The surface that this antibody covers is dominated by charge. Arginines line part of a helical region, with a leucine among them. Further along the chain the character turns acidic, with glutamates around an exposed phenylalanine, and a nearby loop adds a second phenylalanine. A good binder therefore has to offer acids to the arginines, bases to the glutamates, and greasy side chains to the patches between. The target is a DUF721 domain-containing protein from a Planctomycetota bacterium, and the binder is an antibody Fv. Every structure and every binding effect described here is computed from models; none has been measured.

Target sequence: MAEHRKRSPHDADSIGDILDSWLAKVERETMGPTQRVAAAWQGVIRENERFKKTRVAAFRSGVAVIEVASPPLCAELAQFQRTRLLERLKEFMEGDPVVRDLRFRLGAF

Starting design, heavy then light chain: VH: EVQLVESGGGLVQPGGSLRLSCAASGFTISGKTMSWVRQAPGKGPEWVANIDSIFDDIHYVDSVKGRFTISRDNAKNSLYLQMNSLRAEDTAVYYCARLNPKYRTLKYWGQGTLVTVSS VL: DIQMTQSPSSLSASVGDRVTVTCRASEFLKNNVNWYQQKPGKAPKVLIYATSSLQSGVPSRFSGSGSGTDFTLTISSLQPEDFATYYCQQVNYYSSTFGQGTKLEIK

Co-folded model of the target and the binder:
Amino acid sequence: MAEHRKRSPHDADSIGDILDSWLAKVERETMGPTQRVAAAWQGVIRENERFKKTRVAAFRSGVAVIEVASPPLCAELAQFQRTRLLERLKEFMEGDPVVRDLRFRLGAF
Amino acid sequence: EVQLVESGGGLVQPGGSLRLSCAASGFTISGKTMSWVRQAPGKGPEWVANIDSIFDDIHYVDSVKGRFTISRDNAKNSLYLQMNSLRAEDTAVYYCARLNPKYRTLKYWGQGTLVTVSS
Amino acid sequence: DIQMTQSPSSLSASVGDRVTVTCRASEFLKNNVNWYQQKPGKAPKVLIYATSSLQSGVPSRFSGSGSGTDFTLTISSLQPEDFATYYCQQVNYYSSTFGQGTKLEIK
Repeated sequence: MAEHRKRSPHDADSIGDILDSWLAKVERETMGPTQRVAAAWQGVIRENERFKKTRVAAFRSGVAVIEVASPPLCAELAQFQRTRLLERLKEFMEGDPVVRDLRFRLGAF
Repeated sequence: EVQLVESGGGLVQPGGSLRLSCAASGFTISGKTMSWVRQAPGKGPEWVANIDSIFDDIHYVDSVKGRFTISRDNAKNSLYLQMNSLRAEDTAVYYCARLNPKYRTLKYWGQGTLVTVSS
Repeated sequence: DIQMTQSPSSLSASVGDRVTVTCRASEFLKNNVNWYQQKPGKAPKVLIYATSSLQSGVPSRFSGSGSGTDFTLTISSLQPEDFATYYCQQVNYYSSTFGQGTKLEIK
């Protein structure tokens, strides 16, 4: 871990620096692949009211499953927007994890 | 390689109209977020408009709303800015640019086209 | 409506100097400030994104930092090719605002 060795000893002793480093580590360790995809999906849909009632329901074997509350929206996403949304999601994920496909299904919420 | 080439700038009187074009190559404009950014002489850049192909998500800076229209033609791989009711304060070099949707940086810019609004 | 105010508006420095440009936002921002370099007759070029991340292909002598309302761009050892005007940019989903610029003159 290059950051710890790079820091001066007195900076590494500061309670603020230690706490910030520890909190960042805990965040990374508690966020699994599905939660990372969900966070990216929130970035993709952020501020777009059309996507307000969507969520990542599952992520398995490179496939993200998005639940959509509106049947007309679900049909539109699956038929006309899937490729564009997948490319956008990949841009947000930057390969961590790798997402190969998006699937859409109806959900209640 | 990504290239953006603007055209359509020129001298126009206040109240006039002008249509700017931006030809894209090296990528497909459909599915990308595209922007127009202008820079008045001696001033910093000013964002003018964005278009995102997902659900026609279009936004304008307040000073141009109702006067300017951003659009694209996917068959020609081109972005457009229709400018109506032009004012002296619209005088600037106009750039088209591709927006990174995550960080909202403008990494790819054209060379710019000059619009001068003067009586 | 967020305003970005840069200081100084212009700056003279020698090759090898450490140079700092400051940008102040009119309200609190989260890591959503970008920095650009613009040379005469050219479009701006991204240097820094997300406050402190270095754009690919940009020399490591450039760095960014800041939080809240105060953000800085630092050039650790000024080179002759760094003569340019520098702009900060705050971003959100709908729009963005650039600072008015800092012109860096060599010597």

Residues are numbered sequentially along each chain, so antibody numbers may differ from standard schemes. In the starting model, heavy Asp52 forms a salt bridge with target Arg88, and heavy Lys32 forms one with target Glu91. Heavy Ile54 and Phe55, in CDR-H2, lie against target Phe51 and its surroundings. In CDR-H3, heavy Pro101 contacts target Arg88, Glu91 and Phe92, while heavy Lys102 reaches Phe92 and Glu94. The light chain contributes little beyond Tyr93, which rests on target Glu47. This design is the first reference.

The first mutant carries the heavy substitution N100H in CDR-H3. Asn100 has no steady contact with the target. The change is predicted to be tolerated, with no clear gain, so the reference keeps Asn100. His100 only grazes target Glu91 and Glu94. Elsewhere, heavy Ser30 gains a hydrogen bond to Arg84 while heavy Lys32 loses its salt bridge with Glu91, a mixed exchange that may explain the level result.

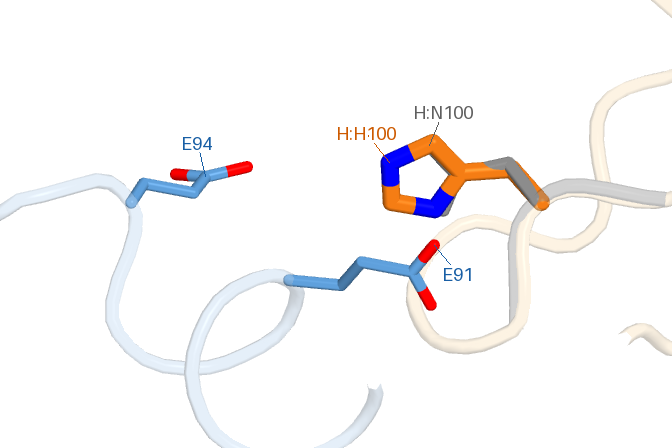
Heavy N100H beside target Glu91 and Glu94, with the old side chain in gray, the new one in orange and the target's residues in blue. These views use one predicted model apiece and draw its polar contacts as dashes; the description keeps to bonds found in a majority of the models.

Next comes heavy T33I in CDR-H1, where Thr33 makes only slight contact with target Arg88. Predicted binding is far stronger, and Ile33 enters the reference. The isoleucine now lies firmly against Arg88, and the whole binder resettles, with heavy Phe55 reaching target Asn48. A likely reason is that the larger, greasier side chain buries more surface against the carbon-rich part of the arginine.

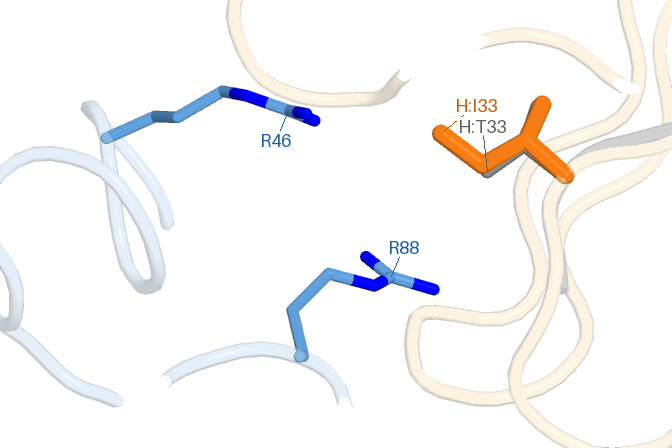
Heavy T33I, with target Arg46 and Arg88 drawn.

The following mutant combines heavy I54P, heavy F55R and light Y94R. Ile54 touches target Arg84, Leu85 and Arg88; Phe55 touches Asn48 and Phe51; light Tyr94 has no steady contact. Together the substitutions are predicted to be severely damaging, and the reference stands. The model settles on no reliable binding arrangement, so there are no new contacts to interpret. Two greasy contacts are given up and two positive charges are added near an arginine-rich surface, which probably hurts, though the three effects cannot be separated.

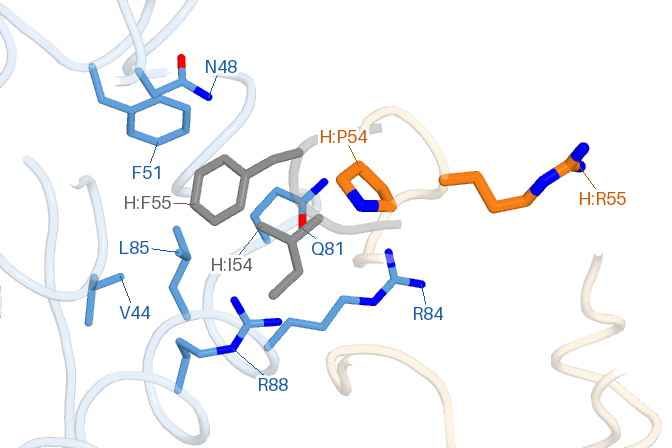
Heavy I54P and F55R laid onto the reference pose, near target Asn48, Phe51, Arg84, Leu85 and Arg88.

Another triple mutant pairs heavy D52T and I54Y with light N92R. Asp52 holds the salt bridge with target Arg88, Ile54 covers Arg84, Leu85 and Arg88, and light Asn92 has no steady contact. The modelled interface deteriorates drastically, and nothing is carried forward. Again no dependable pose emerges. Threonine cannot replace the negative charge that faces Arg88, a plausible contributor, but the blame cannot be assigned among the three.

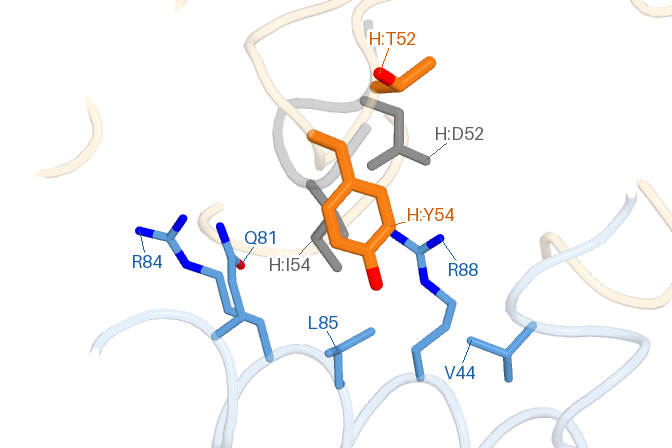
Heavy D52T and I54Y laid onto the reference pose, near target Arg84, Leu85 and Arg88.

Attention moves to CDR-H3 with heavy P101A and Y103R. Pro101 lies on target Arg88, Glu91 and Phe92, and Tyr103 hydrogen-bonds to Glu94. The pair is predicted to be advantageous, a plain improvement, and both substitutions join the reference. Ala101 keeps contact with Arg88 and Phe92, and its backbone now hydrogen-bonds to Glu91. Arg103 forms a salt bridge with Glu94, while heavy Lys32 loses its own with Glu91. Placing a positive charge opposite Glu94 probably helps, but the two changes are not tested apart here.

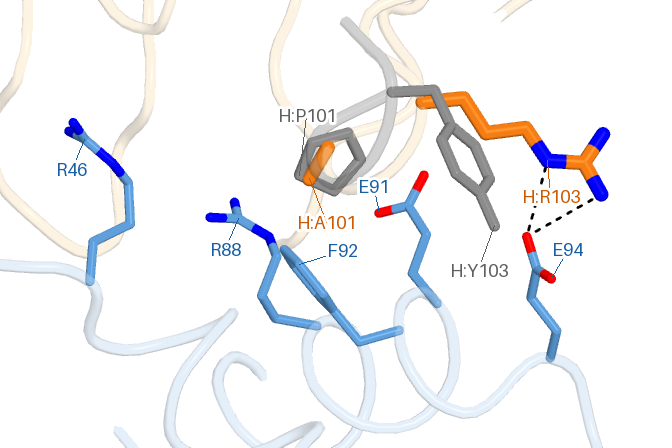
Heavy P101A and Y103R, with target Arg88, Glu91, Phe92 and Glu94 among the residues drawn.

Heavy I54L is a subtler test: the old isoleucine contacts target Arg84, Leu85 and Arg88. Predicted binding is essentially unchanged, and Ile54 stays in the reference. Leu54 touches the same three residues after a small resettling of the binder. The two side chains are equally greasy and similar in size, which likely accounts for the match.

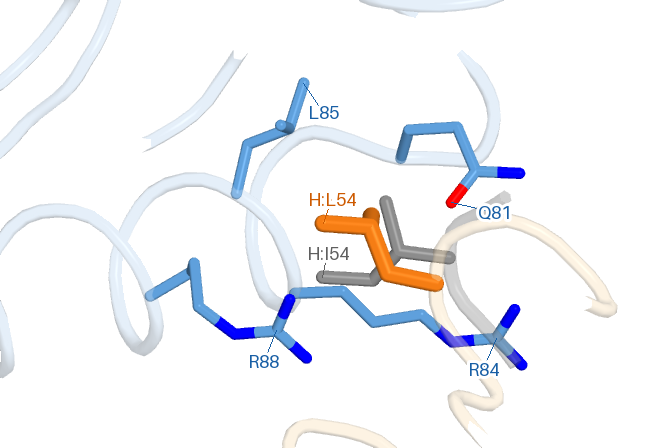
Heavy I54L, with target Gln81, Arg84, Leu85 and Arg88 drawn.

A further mutant joins heavy G31L and F55P with light Y94P. Gly31 offers a backbone hydrogen bond to target Arg88, Phe55 lies on Asn48 and Phe51, and light Tyr94 touches nothing steadily. The combination is predicted to be tolerated, leaving the reference as it was. Pro55 merely brushes Asn48, but Leu31 gains contact with Thr83, Arg84 and Glu87. The new leucine contacts may offset what the phenylalanine gave up.

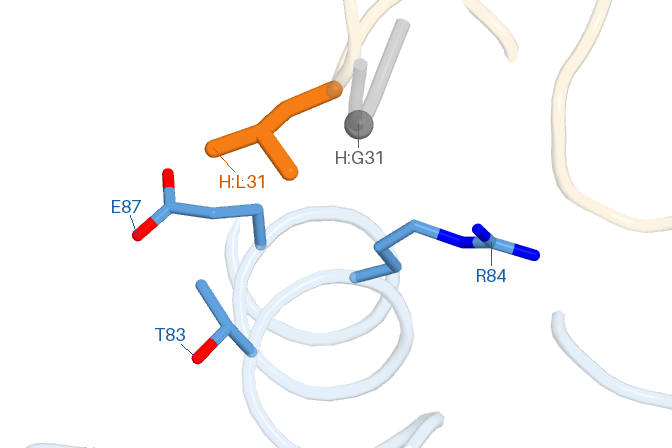
Heavy G31L, with target Thr83, Arg84 and Glu87 drawn.

Now heavy S30D, I54L and N100H are made together. Ser30 makes only slight contact with target Arg84, Ile54 covers Arg84, Leu85 and Arg88, and Asn100 by this stage touches Glu91. The modelled interface plainly improves, and all three substitutions enter the reference. Asp30 forms a salt bridge with Arg84, while Leu54 and His100 keep the contacts of their predecessors. Since I54L and N100H each made little difference alone, the second in an earlier background, the new acid facing an arginine is the likeliest source of the gain, though S30D is never isolated.

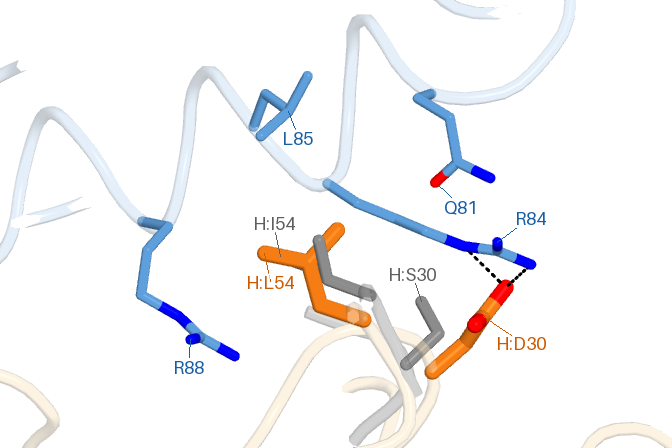
Heavy S30D and I54L, with target Gln81, Arg84, Leu85 and Arg88 drawn.

Heavy G31N revisits the glycine whose backbone hydrogen-bonds to target Arg88. This substitution is predicted to be tolerated, without benefit, so Gly31 remains. Asn31 rests on Arg84 and Glu87 instead. In exchange, heavy Asp30 and Leu54 lose their close packing against Arg84, and heavy Arg72 comes near that same arginine, an unfavorable pairing of like charges. Gains and losses seem to cancel.

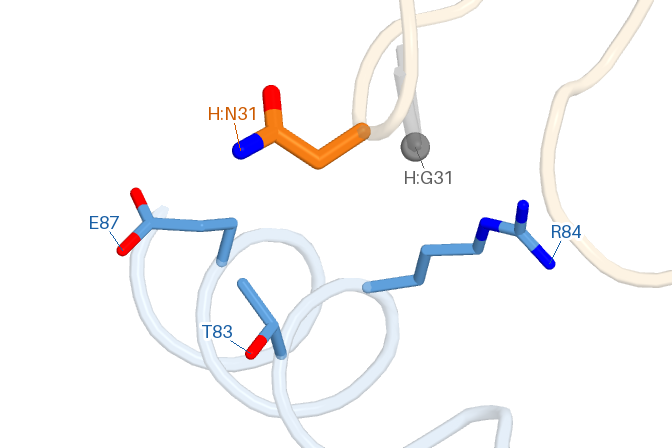
Heavy G31N, with target Thr83, Arg84 and Glu87 drawn.

Heavy K102D reverses a charge in CDR-H3. The lysine side chain hydrogen-bonds to the backbone of target Phe92, lies along that residue, and forms a salt bridge with Glu94. Predicted binding is far weaker, and Lys102 stays. Asp102 retains only the contact with Phe92, and heavy Ala101 loses its own touch on that ring. The likely cause is an acid standing where the target is itself acidic; a new salt bridge between heavy Lys32 and target Glu87 does not make up for it.

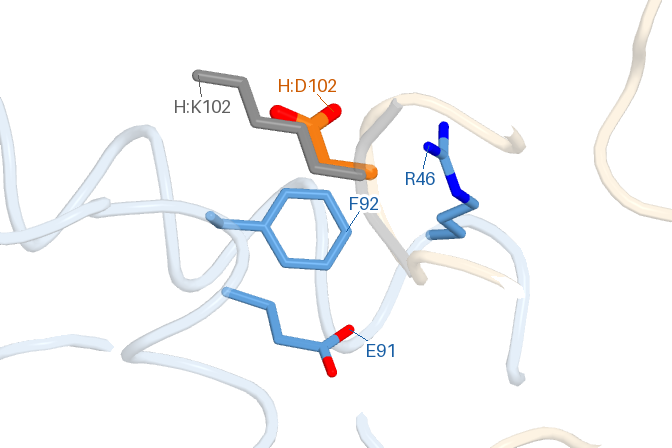
Heavy K102D, with target Arg46, Glu91 and Phe92 drawn.

The next mutant pairs heavy F55Y with A101N. Phe55 sits against target Phe51; Ala101 touches Arg88 and Phe92 and hydrogen-bonds to Glu91 through its backbone. The pair is predicted to be highly damaging, and neither change is kept. The model finds no trustworthy pose. Both substitutions add polarity where the old side chain made greasy contact, which may matter, but which one does the harm is unknown.

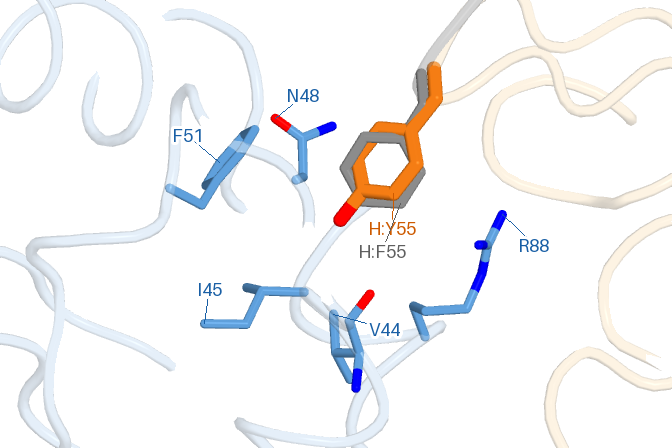
Heavy F55Y laid onto the reference pose, with target Asn48, Phe51 and Arg88 among the residues drawn.

In the light chain, N92S replaces an asparagine that has no steady target contact. Predicted binding barely moves, and Asn92 is retained. Ser92 also makes no steady contact, so an indifferent result is what one would expect.

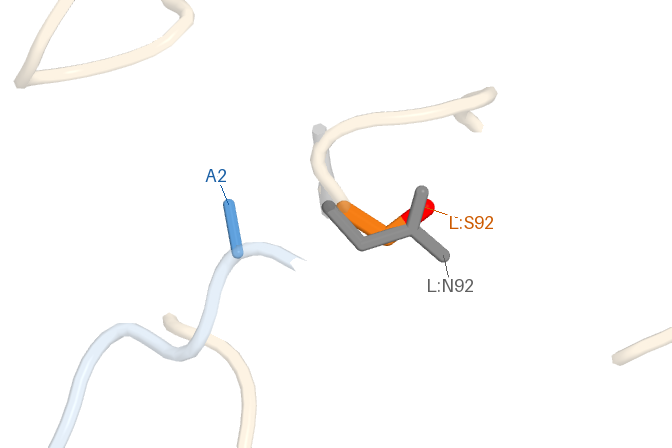
Light N92S, with target Ala2 drawn.

Three charged heavy residues change at once in the mutant D30P, K102Q and R103Q. Asp30 pairs with target Arg84; Lys102 engages Phe92 and Glu94; Arg103 forms its salt bridge with Glu94. The modelled interface deteriorates sharply, and the reference is unchanged. No reliable pose survives to show new contacts. Proline and glutamine carry no charge, so all three positions lose their salt bridges, the probable reason for the collapse, although their shares cannot be divided.

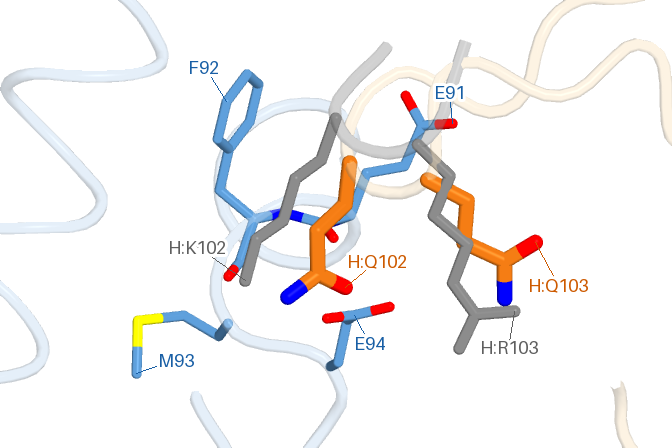
Heavy K102Q and R103Q laid onto the reference pose, near target Glu91, Phe92, Met93 and Glu94.

CDR-H2 is then altered at three places: heavy D52Q, L54Y and F55M. Asp52 bridges to target Arg88, Leu54 covers Arg84, Leu85 and Arg88, and Phe55 meets Phe51. These substitutions together are predicted to be very damaging, and none is adopted. Once more the binding arrangement is unresolved. Glutamine is polar but uncharged, so the loss of the Arg88 salt bridge is one plausible factor among three.

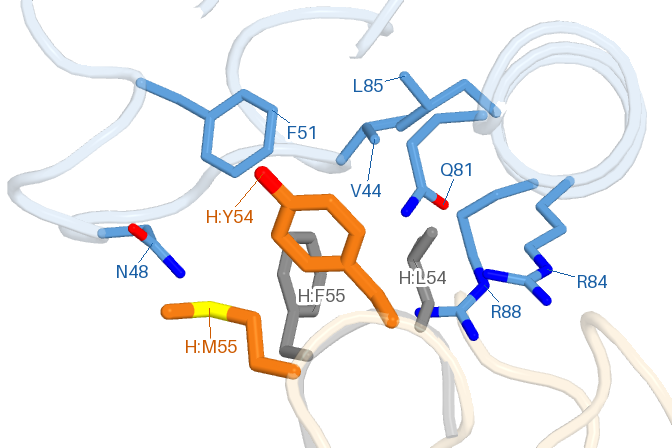
Heavy L54Y and F55M laid onto the reference pose, near target Asn48, Phe51, Arg84, Leu85 and Arg88.

Light Y93F tests the light chain's one regular contact, which now falls on target Arg46. The substitution is predicted to be neutral, and Tyr93 stays. Phe93 covers Arg46 just as the tyrosine did, suggesting that the aromatic ring matters more here than the hydroxyl.

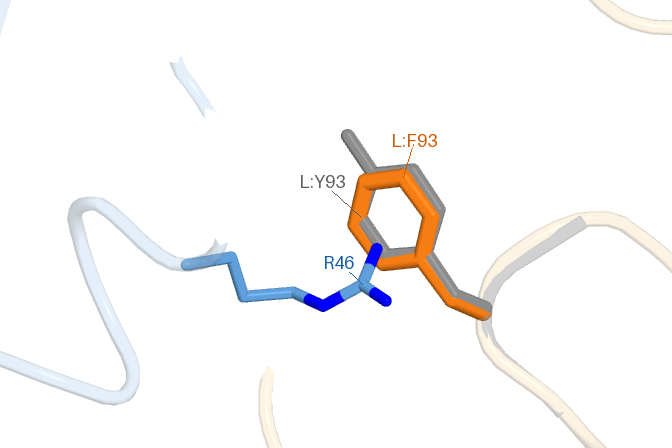
Light Y93F, with target Arg46 drawn.

Heavy L54K is combined with light Y93M. Leu54 lies against target Arg84, Leu85 and Arg88, and light Tyr93 against Arg46. Predicted binding is far weaker, so the reference holds. The model yields no dependable pose. A lysine would bring positive charge to a site flanked by two arginines, a likely problem, though the methionine's part is not isolated.

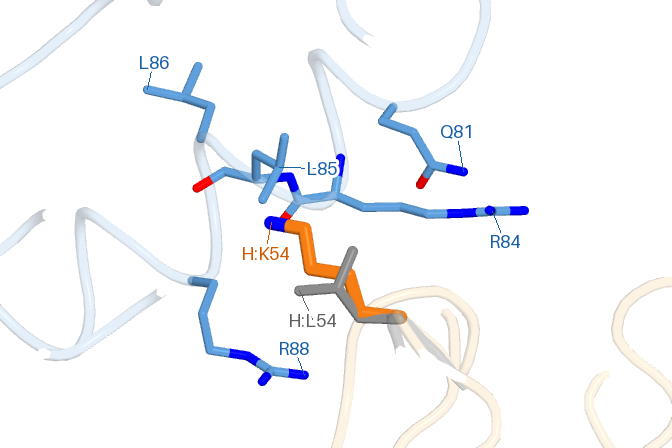
Heavy L54K laid onto the reference pose, near target Arg84, Leu85 and Arg88.

The overall best design is therefore the reference that carries heavy S30D, T33I, I54L, N100H, P101A and Y103R, with the light chain unaltered. It is predicted to bind far more strongly than the starting design.

Final design, heavy then light chain: VH: EVQLVESGGGLVQPGGSLRLSCAASGFTIDGKIMSWVRQAPGKGPEWVANIDSLFDDIHYVDSVKGRFTISRDNAKNSLYLQMNSLRAEDTAVYYCARLHAKRRTLKYWGQGTLVTVSS VL: DIQMTQSPSSLSASVGDRVTVTCRASEFLKNNVNWYQQKPGKAPKVLIYATSSLQSGVPSRFSGSGSGTDFTLTISSLQPEDFATYYCQQVNYYSSTFGQGTKLEIK

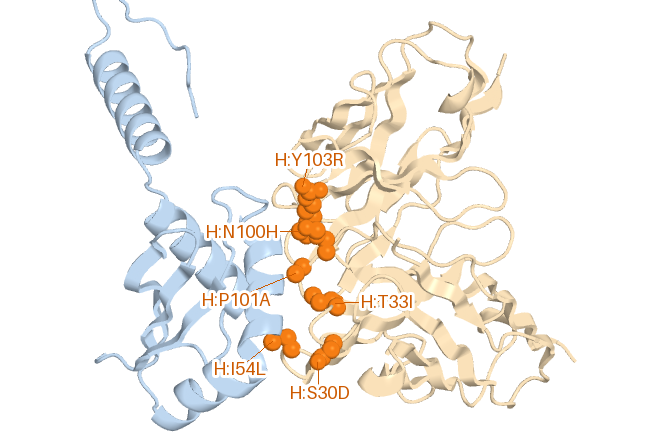
The whole final complex, with the target in pale blue, the binder in pale orange, and the side chains that differ from the start as orange spheres.

What this target wants, as far as the predictions show, is a heavy chain whose charges mirror its own. Toward target Arg84 and Arg88 they favor acids, at heavy Asp30 and Asp52. Both mutants that lose Asp52 fare badly, but each also places tyrosine at position 54, so the evidence is suggestive. Toward Glu94 they favor bases, at heavy Lys102 and Arg103. Lys102 has the clearest support, because K102D is damaging by itself.

Between the charges, greasy side chains serve best. Heavy Ile33 against Arg88 is the best-supported gain, made by a single substitution. Position 54 accepts isoleucine or leucine equally, while proline, tyrosine and lysine appear there only in failing combinations. Phe55 suits target Phe51, yet proline is tolerated there alongside G31L, so an aromatic ring is not shown to be essential. Small Ala101 fits beside Phe92, and the one mutant with asparagine there fails, in company with F55Y.

Other positions are forgiving: heavy 31 and 100, and light 92, where serine is harmless. Light 93 accepts either tyrosine or phenylalanine. The predictions favor avoiding added positive charge near the arginines, negative charge near Glu94, and several simultaneous changes to the CDR-H2 contacts.